# Shaping a nanobody against an FMN-dependent NADH:quinone oxidoreductase

A lysine, long, flexible and positively charged, stands among the surface loops of our target, an FMN-dependent NADH:quinone oxidoreductase from Mycoplasmatota. The binder is a nanobody of 121 residues. Nothing here was made or tested: structures and binding outcomes alike are computed.

Target sequence: MSKVLFINASPVANEASFSYQLAKTFESEYLKLNPSDQVSWLDLNELDKGSMTLTSKNSKEHFKDENVDPLINQIKSVDKLVVIAPMTNFNYPATLKNWLDKICVANKTFSYKYSKKGGSIGLMDHLKVMIINTQGAPEGWYAFADVTVLLKGVFEFIGAMVDSIKVAGTKVEYLNKQPKEIVEPNLALIKEKAKNF

Starting nanobody: EVQLVESGGGLVQPGGSLRLSCAASGSISSFAFMAWYRQAPGKGRELVAGILRNGGTVYADSVKGRFTISRDNAKNTLYLQMNSLRPEDTAVYYCAFIPDLDMVDPDNAYWGQGTLVTVSS

Structure prediction before any mutation:
């Protein structure tokens, strides 16, 4: 029935990634409740031109329809998006930033034309987004950095409804633990989020 | 490479005190987080107490008010003062020094060999 796209931005191998393991568990719990749904995955580490950064020298090429439309059409064609984004140098991973720079395009994912107050309107209002975030430090440790808040702002700007799963302390409570060990302590939260997605 | 050696464990009566030390072979001032973990028989390893480079501390709920973490950067030593000890505090205690928590260039944590604390009448 629904089409769900998982976006993997984790900068480490899947077997070493807590955020990837959380996402795989979320996928499993979601499909138990929605067995007719179609799931696909996009690994930003393997995306063609996924490491290409927007610069002053390439901006005309970057914004050509042939370079942005495949990604924008992909998210237009799905109902739900699950974004795997562990904290990386206090921000989301660079490959995710590159992807965001390709999809945030005026009159394709947002528009100033239809705003009543002179701002903008998001054009992806069909889309539900789940952000799956991990960080090494405990919750609230950084006053200046919250990856989930940053990503929520971007996806809401383009019109999506956004929810999140955040597990902090992967280098404290989970130090020297395997990614699978993050599942049991967080399983009730994952089930609740999957039910409401 | 930094080597860590724990000491100060032993057998103690309930209500007693012990002070654990973790001596590092090099400077400890560069580590983002230094901590004590413990592992009781048949259980997983758990965080007991930690101290950040800036002096901020964290404690497991089960030890708050009884245990105090501290460090001496001049001696490259991390300490755990354990007061009002209980039988459930029986475990092997490990120190761990973590270079970075959320920077991309992650070194693995450095671990000591562990020191046994037994609380028994």
């Amino acid at each position: 029935m629904s089409k769900v796209l998982f976006i993997n931005a984790s900068p480490v191998a899947n077997e070493a990634s807590f955020s990837y393991q959380l996402a795989k568990t979320f996928e499993s719990e979601y499909l138990k409740l929605n067995p007719s749904d179609q799931v696909s995955w996009l690994d930003l580490n393997e995306l063609d031109k996924g490491s290409m950064t927007l610069t002053s020298k390439n901006s005309k090429e970057h914004f050509k329809d042939e370079n942005v439309d495949p990604l924008i059409n992909q998210i237009k064609s799905v109902d739900k998006l699950v974004v795997i984004a562990p904290m990386t140098n206090f921000n989301y991973p660079a490959t995710l930033k590159n992807w965001l720079d390709k999809i945030c395009v005026a009159n394709k994912t947002f528009s100033y034309k239809y705003s009543k107050k002179g701002g903008s309107i998001g054009l992806m209002d069909h889309l539900k987004v789940m952000i799956i975030n991990t960080q090494g430090a405990p919750e609230g440790w950084y006053a200046f950095a919250d990856v989930t808040v940053l990503l929520k702002g971007v996806f809401e700007f383009i019109g999506a409804m956004v929810d999140s799963i955040k597990v902090a302390g992967t280098k404290v409570e989970y130090l020297n633990k395997q990614p699978k060990e993050i599942v049991e302590p967080n399983l009730a939260l994952i089930k609740e989020k999957a039910k409401n997605f | 490479e930094v080597q860590l050696v724990e000491s100060g464990g032993g057998l103690v009566q309930p209500g007693g005190s012990l002070r654990l030390s973790c001596a590092a072979s090099g400077s400890i001032s560069s580590f983002a987080f230094m901590a004590w973990y413990r592992q009781a028989p048949g259980k997983g390893r758990e965080l007991v107490a930690g101290i950040l480079r800036n002096g901020g501390t964290v404690y497991a709920d089960s030890v708050k008010g009884r245990f105090t973490i501290s460090r001496d950067n001049a001696k490259n030593t991390l300490y755990l003062q354990m007061n009002s000890l209980r039988p459930e505090d029986t475990a092997v205690y490990y120190c761990a020094f973590i270079p970075d928590l959320d920077m991309v260039d992650p070194d693995n944590a450095y671990w000591g060999q562990g020191t046994l604390v037994t609380v028994s009448s």

Residues are numbered sequentially along each chain, not by an antibody scheme. Replacements are always in the binder, and each mutant is built from and compared with the best design so far. At first that is the starting nanobody, which has no reliable modelled position on the target.

## The CDR2 and CDR3 loops

Problem: If the binder carried D102S/M103N in CDR3, would its binding get stronger?

Solution: No, it is predicted to weaken. An acid and a hydrophobic methionine give way to small polar side chains. Neither design docks reliably, so contacts cannot explain the decline.

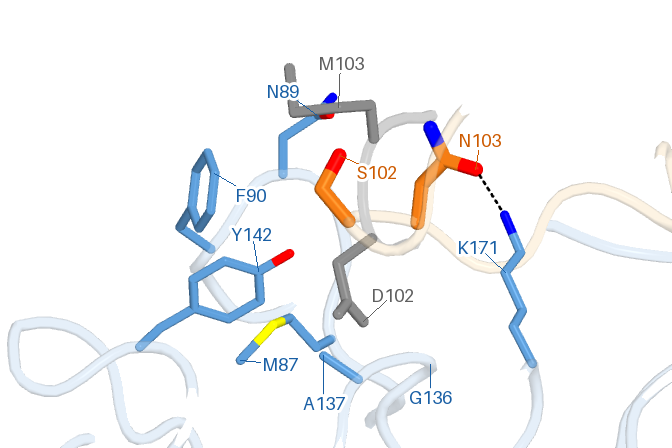
Close-up of D102S/M103N near target N89, F90 and K171, with old side chains gray, new ones orange and target residues blue. These views use one predicted model apiece and draw its polar contacts as dashes; the discussion ignores those that don't recur across predictions.

Problem: Would D102N/M103T, at the same positions, be a stronger or weaker candidate?

Solution: Neither; it seems equivalent in the prediction and is not kept. A pose does emerge. Binder N102 pairs backbones with target N89, makes another hydrogen bond to it and rests against F90. Binder T103 hydrogen-bonds to target K171. Plausible contacts alone do not guarantee a better design.

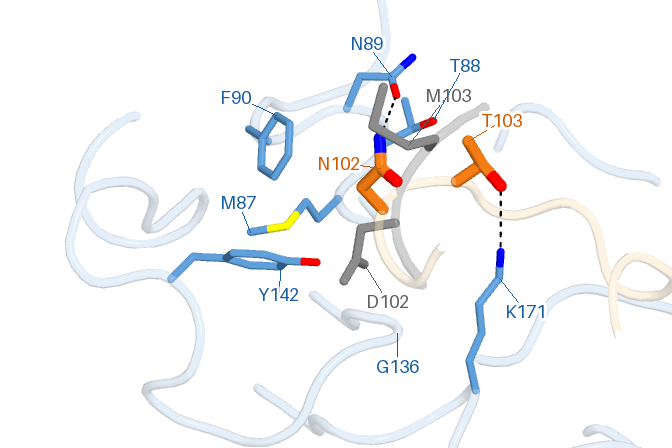
Close-up of D102N/M103T with target T88, N89, F90 and K171.

Problem: Suppose we introduce L52E/L101N, in CDR2 and CDR3. What happens to binding?

Solution: Predicted binding decreases. Two leucines become charged or polar. Losing hydrophobic surface may be the cost, but there is no dependable pose to check this against.

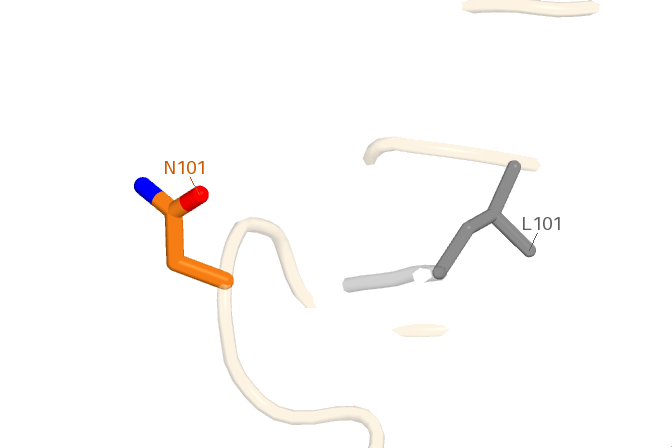
Close-up of L101N, with the earlier binder overlaid on the mutant's pose and no target residue near enough to draw.

Problem: Would ordering L52W/M103Y give us a better binder?

Solution: No, a worse one is predicted. Both side chains become bulky aromatics, yet the nanobody still finds no convincing position, which leaves the cause open.

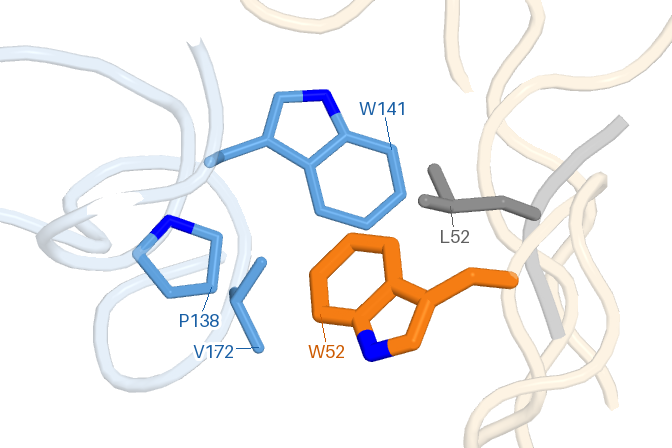
Close-up of L52W with target P138, W141 and V172.

## CDR1 and the length of CDR3

Problem: Would P106W/A109F, late in CDR3, help or hurt the interaction?

Solution: Neither, really, according to the model. The two rings offer more surface for packing, but the docking remains uncertain and the starting design stays.

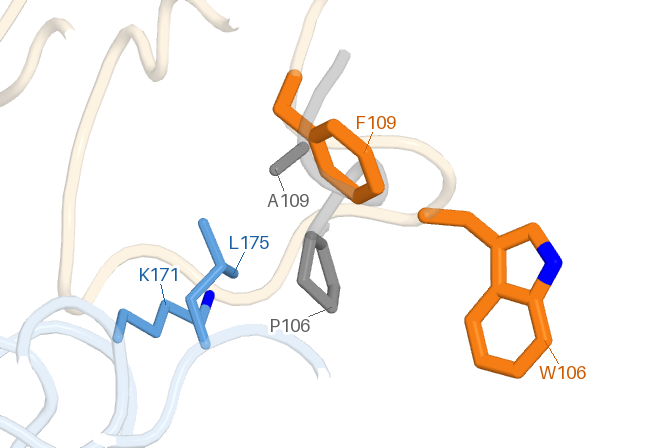
Close-up of P106W/A109F with target K171 and L175.

Problem: Does F33Y/A96D, in CDR1 and at the base of CDR3, bind more tightly or more loosely?

Solution: Neither; it is expected to bind about as well and is set aside. In the pose that appears, binder Y33 lies against the hydrophobic target residues V172 and L175, while D96 finds no lasting partner.

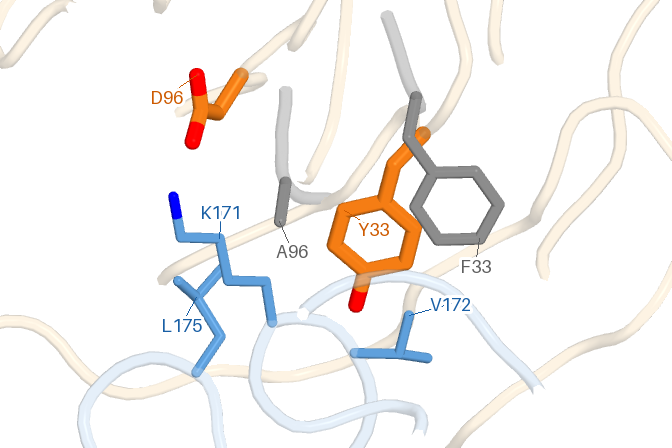
Close-up of F33Y/A96D with target K171, V172 and L175.

Problem: If the binder carried D102N/V104P, in the middle of CDR3, would its binding get stronger?

Solution: Yes, it is predicted to get stronger, and this becomes the best design so far. In place of an uncertain pose, binder N102 again hydrogen-bonds to target N89, backbone included, and touches F90. Binder P104 nestles against target P11, P86 and T88, where its compact ring may also steady the loop. D102N brought no gain alongside M103T, so the proline, the retained methionine or their combination with N102 probably matters.

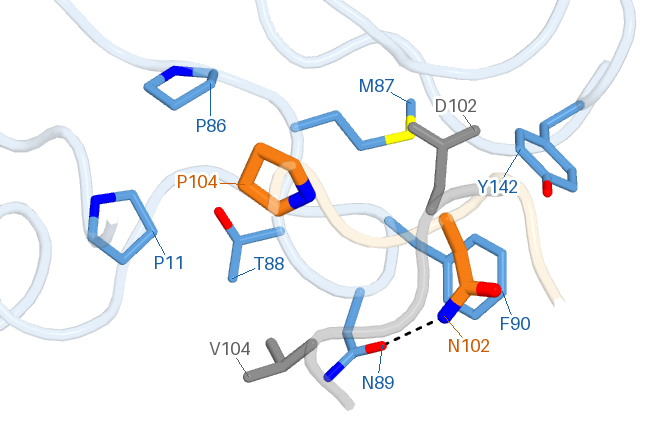
Close-up of D102N/V104P with target P11, P86, T88, N89 and F90.

Problem: Would I98V/P99G, early in CDR3, be a stronger or weaker candidate?

Solution: Much stronger, the prediction suggests, and both replacements join D102N/V104P in the best design so far. Binder V98 touches target L175 as the isoleucine did, and position 99 has no persistent contact before or after. The new contact is further along, between binder L101 and target G136. Exchanging rigid proline for flexible glycine may let the loop settle closer, though the two replacements cannot be credited separately.

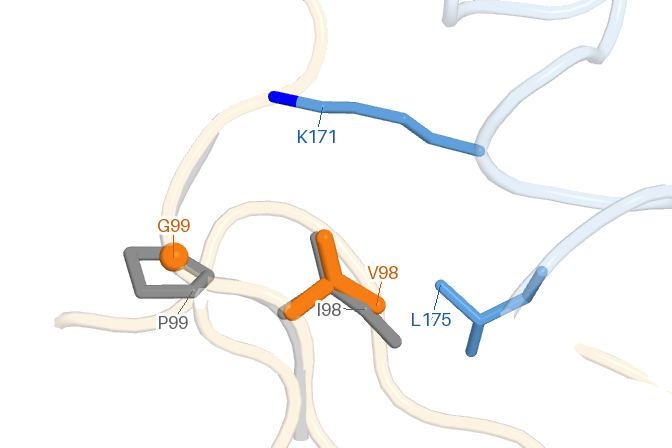
Close-up of I98V/P99G with target K171 and L175.

## CDR1 and the far end of CDR3

Problem: Suppose we introduce F31D/A109V, in CDR1 and CDR3. What happens to binding?

Solution: Predicted binding decreases sharply. Position 31 makes no regular contact in either form, and V109 meets target L175 as the alanine did. Elsewhere, binder F33 gains target W141, but L101 stops packing against K171, M103 against N89, and the D105 salt bridge to K171 breaks. Either replacement may have shifted CDR3 indirectly.

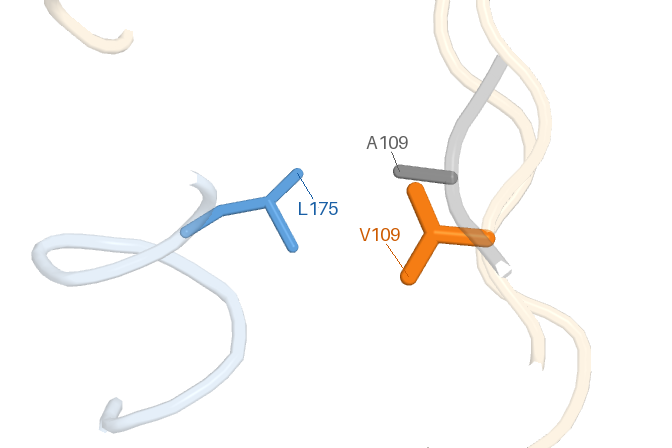
Close-up of A109V with target L175.

Problem: Would ordering A32S/P106F, in CDR1 and CDR3, give us a better binder?

Solution: No, the model expects a worse one. Position 32 still has no stable target contact. Binder P106 only grazed target V12 and A16, whereas F106 sits against P11 and V12. Binder D105 picks up target F18 but loses its salt bridge to K171. The added packing does not translate into a gain.

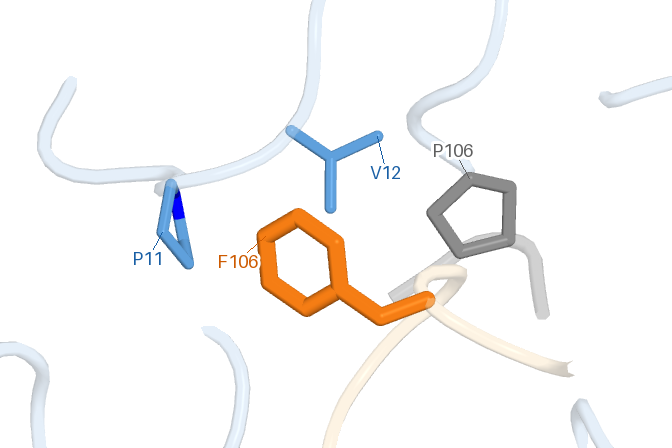
Close-up of P106F with target P11 and V12, the earlier binder overlaid on the mutant's pose.

Problem: Would D105T/P106F, side by side in CDR3, help or hurt the interaction?

Solution: Neither, really, in the prediction, so it is not kept. Binder F106 again covers target P11 and V12. Neutral T105 gives up the salt bridge and merely brushes V12 and K171, while binder P104 gains a backbone hydrogen bond to K171. These contacts may offset the loss. Evidently F106 is tolerable in some company, and this salt bridge is not indispensable.

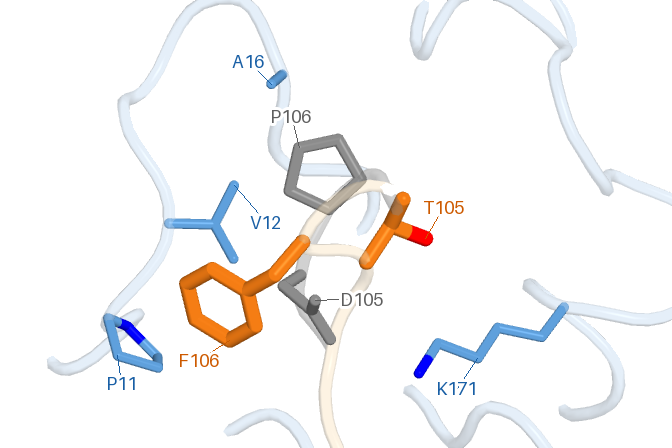
Close-up of D105T/P106F with target P11, V12, A16 and K171.

## CDR3 opposite K171 and N89

Problem: Does A96Y/D100W, both in CDR3, bind more tightly or more loosely?

Solution: Far more loosely, by prediction, and the docking becomes unreliable. Binder A96 only skimmed target L175, but D100 held K171 through both a salt bridge and a backbone hydrogen bond. Tryptophan cannot supply that negative charge, and tyrosine may crowd the base of the loop.

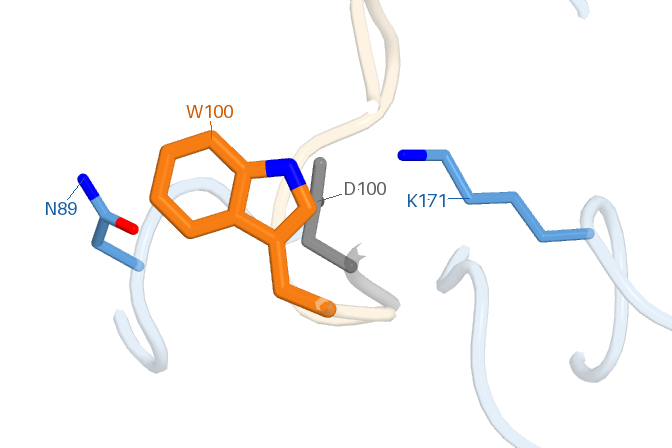
Close-up of D100W with target N89 and K171.

Problem: If the binder carried D100E/D107K in CDR3, would its binding get stronger?

Solution: No, it is predicted to weaken greatly, again without a trustworthy pose. Binder D107 had no regular target partner, while D100 paired with K171. Glutamate keeps the charge but reaches one carbon further, so aspartate's length may matter. The charge reversal at 107 could also be responsible.

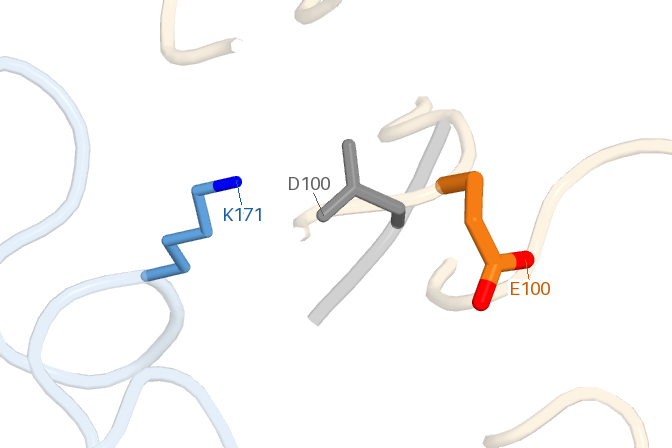
Close-up of D100E with target K171, the mutant overlaid on the earlier design's pose.

Problem: Would N102A/P104W, in the middle of CDR3, be a stronger or weaker candidate?

Solution: Much weaker, it seems from the model, which no longer places it with confidence. Alanine lacks the amide that binder N102 presented beside target N89 and F90. Tryptophan is probably too large for the spot P104 filled among target P11, V12, P86 and T88. Either change could account for the loss.

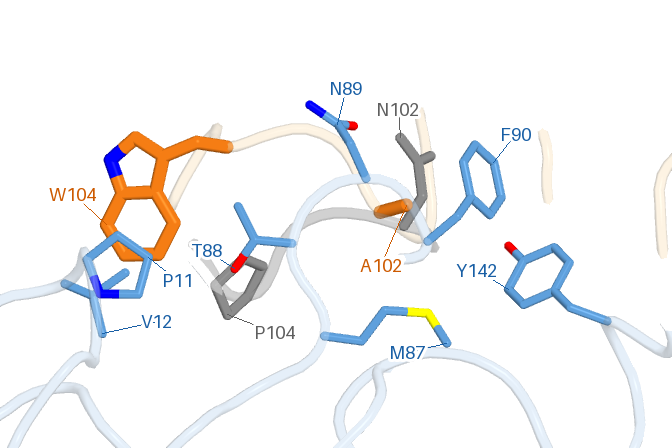
Close-up of N102A/P104W with target P11, V12, T88, N89 and F90, the mutant overlaid on the earlier design's pose.

## The target loops around V172 and G136

Problem: Suppose we introduce F33W/D107E, in CDR1 and CDR3. What happens to binding?

Solution: Predicted binding stays put, and the mutant is not adopted. Binder W33 leans on target V172 as the phenylalanine did, and E107, like the aspartate, forms no lasting contact. The salt bridge from binder D105 to target K171 disappears, once more without a net penalty.

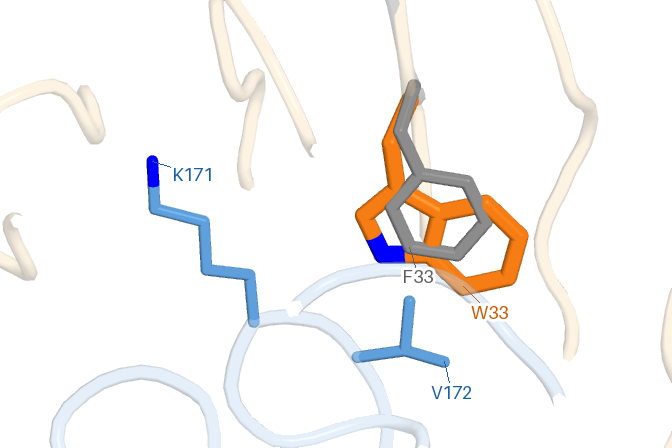
Close-up of F33W with target K171 and V172.

Problem: Would ordering F33I/D105T, in CDR1 and CDR3, give us a better binder?

Solution: No, a worse one is computed. Binder I33 still reaches target V172. T105 trades the salt bridge for packing against V12 and a backbone hydrogen bond to K171, and binder L101 loses target G136. D105T was tolerated beside P106F, so losing the ring at 33 may be the cost, unless F106 had been compensating.

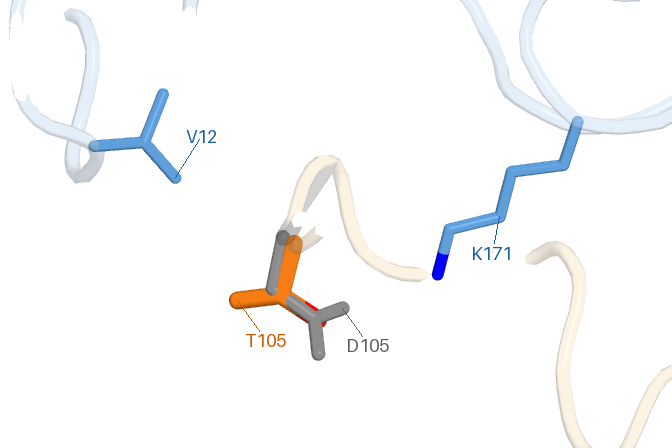
Close-up of D105T with target V12 and K171.

Problem: Would L101M/P104V in CDR3 help or hurt the interaction?

Solution: It is predicted to hurt badly. Binder M101 still touches target G136, A137 and K171, but the backbone pairing with A137 gives way to a backbone hydrogen bond to Y142. V104 keeps target P86 while leaving P11, V12 and T88 for T134, Q135 and T170. Binder L52 gains target P138, and D105 gains V12 but loses its K171 salt bridge. The loop appears to reseat less favorably, so hydrophobicity alone seems insufficient here.

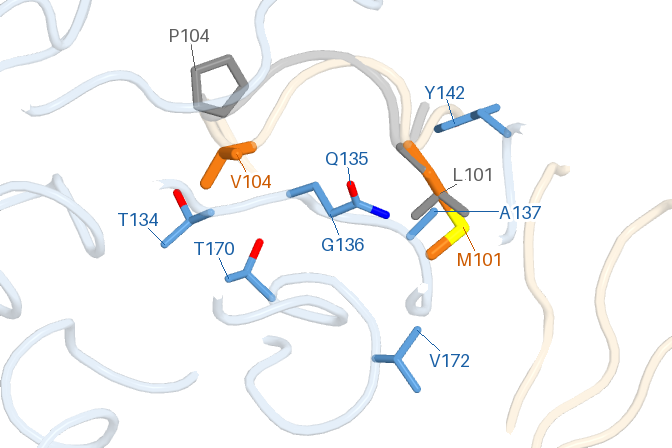
Close-up of L101M/P104V with target T134, Q135, G136, A137, Y142 and T170.

## The whole interface

The best design overall is I98V/P99G/D102N/V104P. It is predicted to bind far better than the start, with moderate confidence in its interface.

Final nanobody: EVQLVESGGGLVQPGGSLRLSCAASGSISSFAFMAWYRQAPGKGRELVAGILRNGGTVYADSVKGRFTISRDNAKNTLYLQMNSLRPEDTAVYYCAFVGDLNMPDPDNAYWGQGTLVTVSS

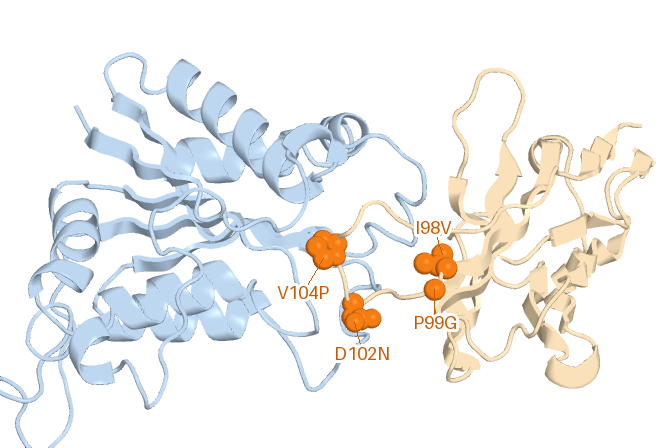
The final complex, with the target pale blue, the binder pale orange and side chains that differ from the start as orange spheres.

What does this target want? The predictions favor a CDR3 that fits closely among its loops, although the paired replacements make each single-position preference an inference. They favor a short acid at binder 100 for target K171, leucine at 101 against G136 and A137, asparagine at 102 for N89 and F90, and proline at 104 among P11, V12, P86 and T88. Binder M103 adds packing against T88 and N89, and valine at 98 with glycine at 99 seems to help the loop settle. The second acid facing K171, D105, is more negotiable.

Around that core, the models favor an aromatic ring at binder 33 against target V172, leucine at 52 against W141, and small hydrophobic residues at 98 and 109 against L175. The framework contributes too: binder Y37 hydrogen-bonds to the backbone of target V172, L47 rests on E173, and W111 covers L175 and N176.

The predictions argue against bulky rings at 100 or 104, and against assuming that a similar side chain will do at 100 or 101. Extra packing is worth little if it unseats the center of CDR3.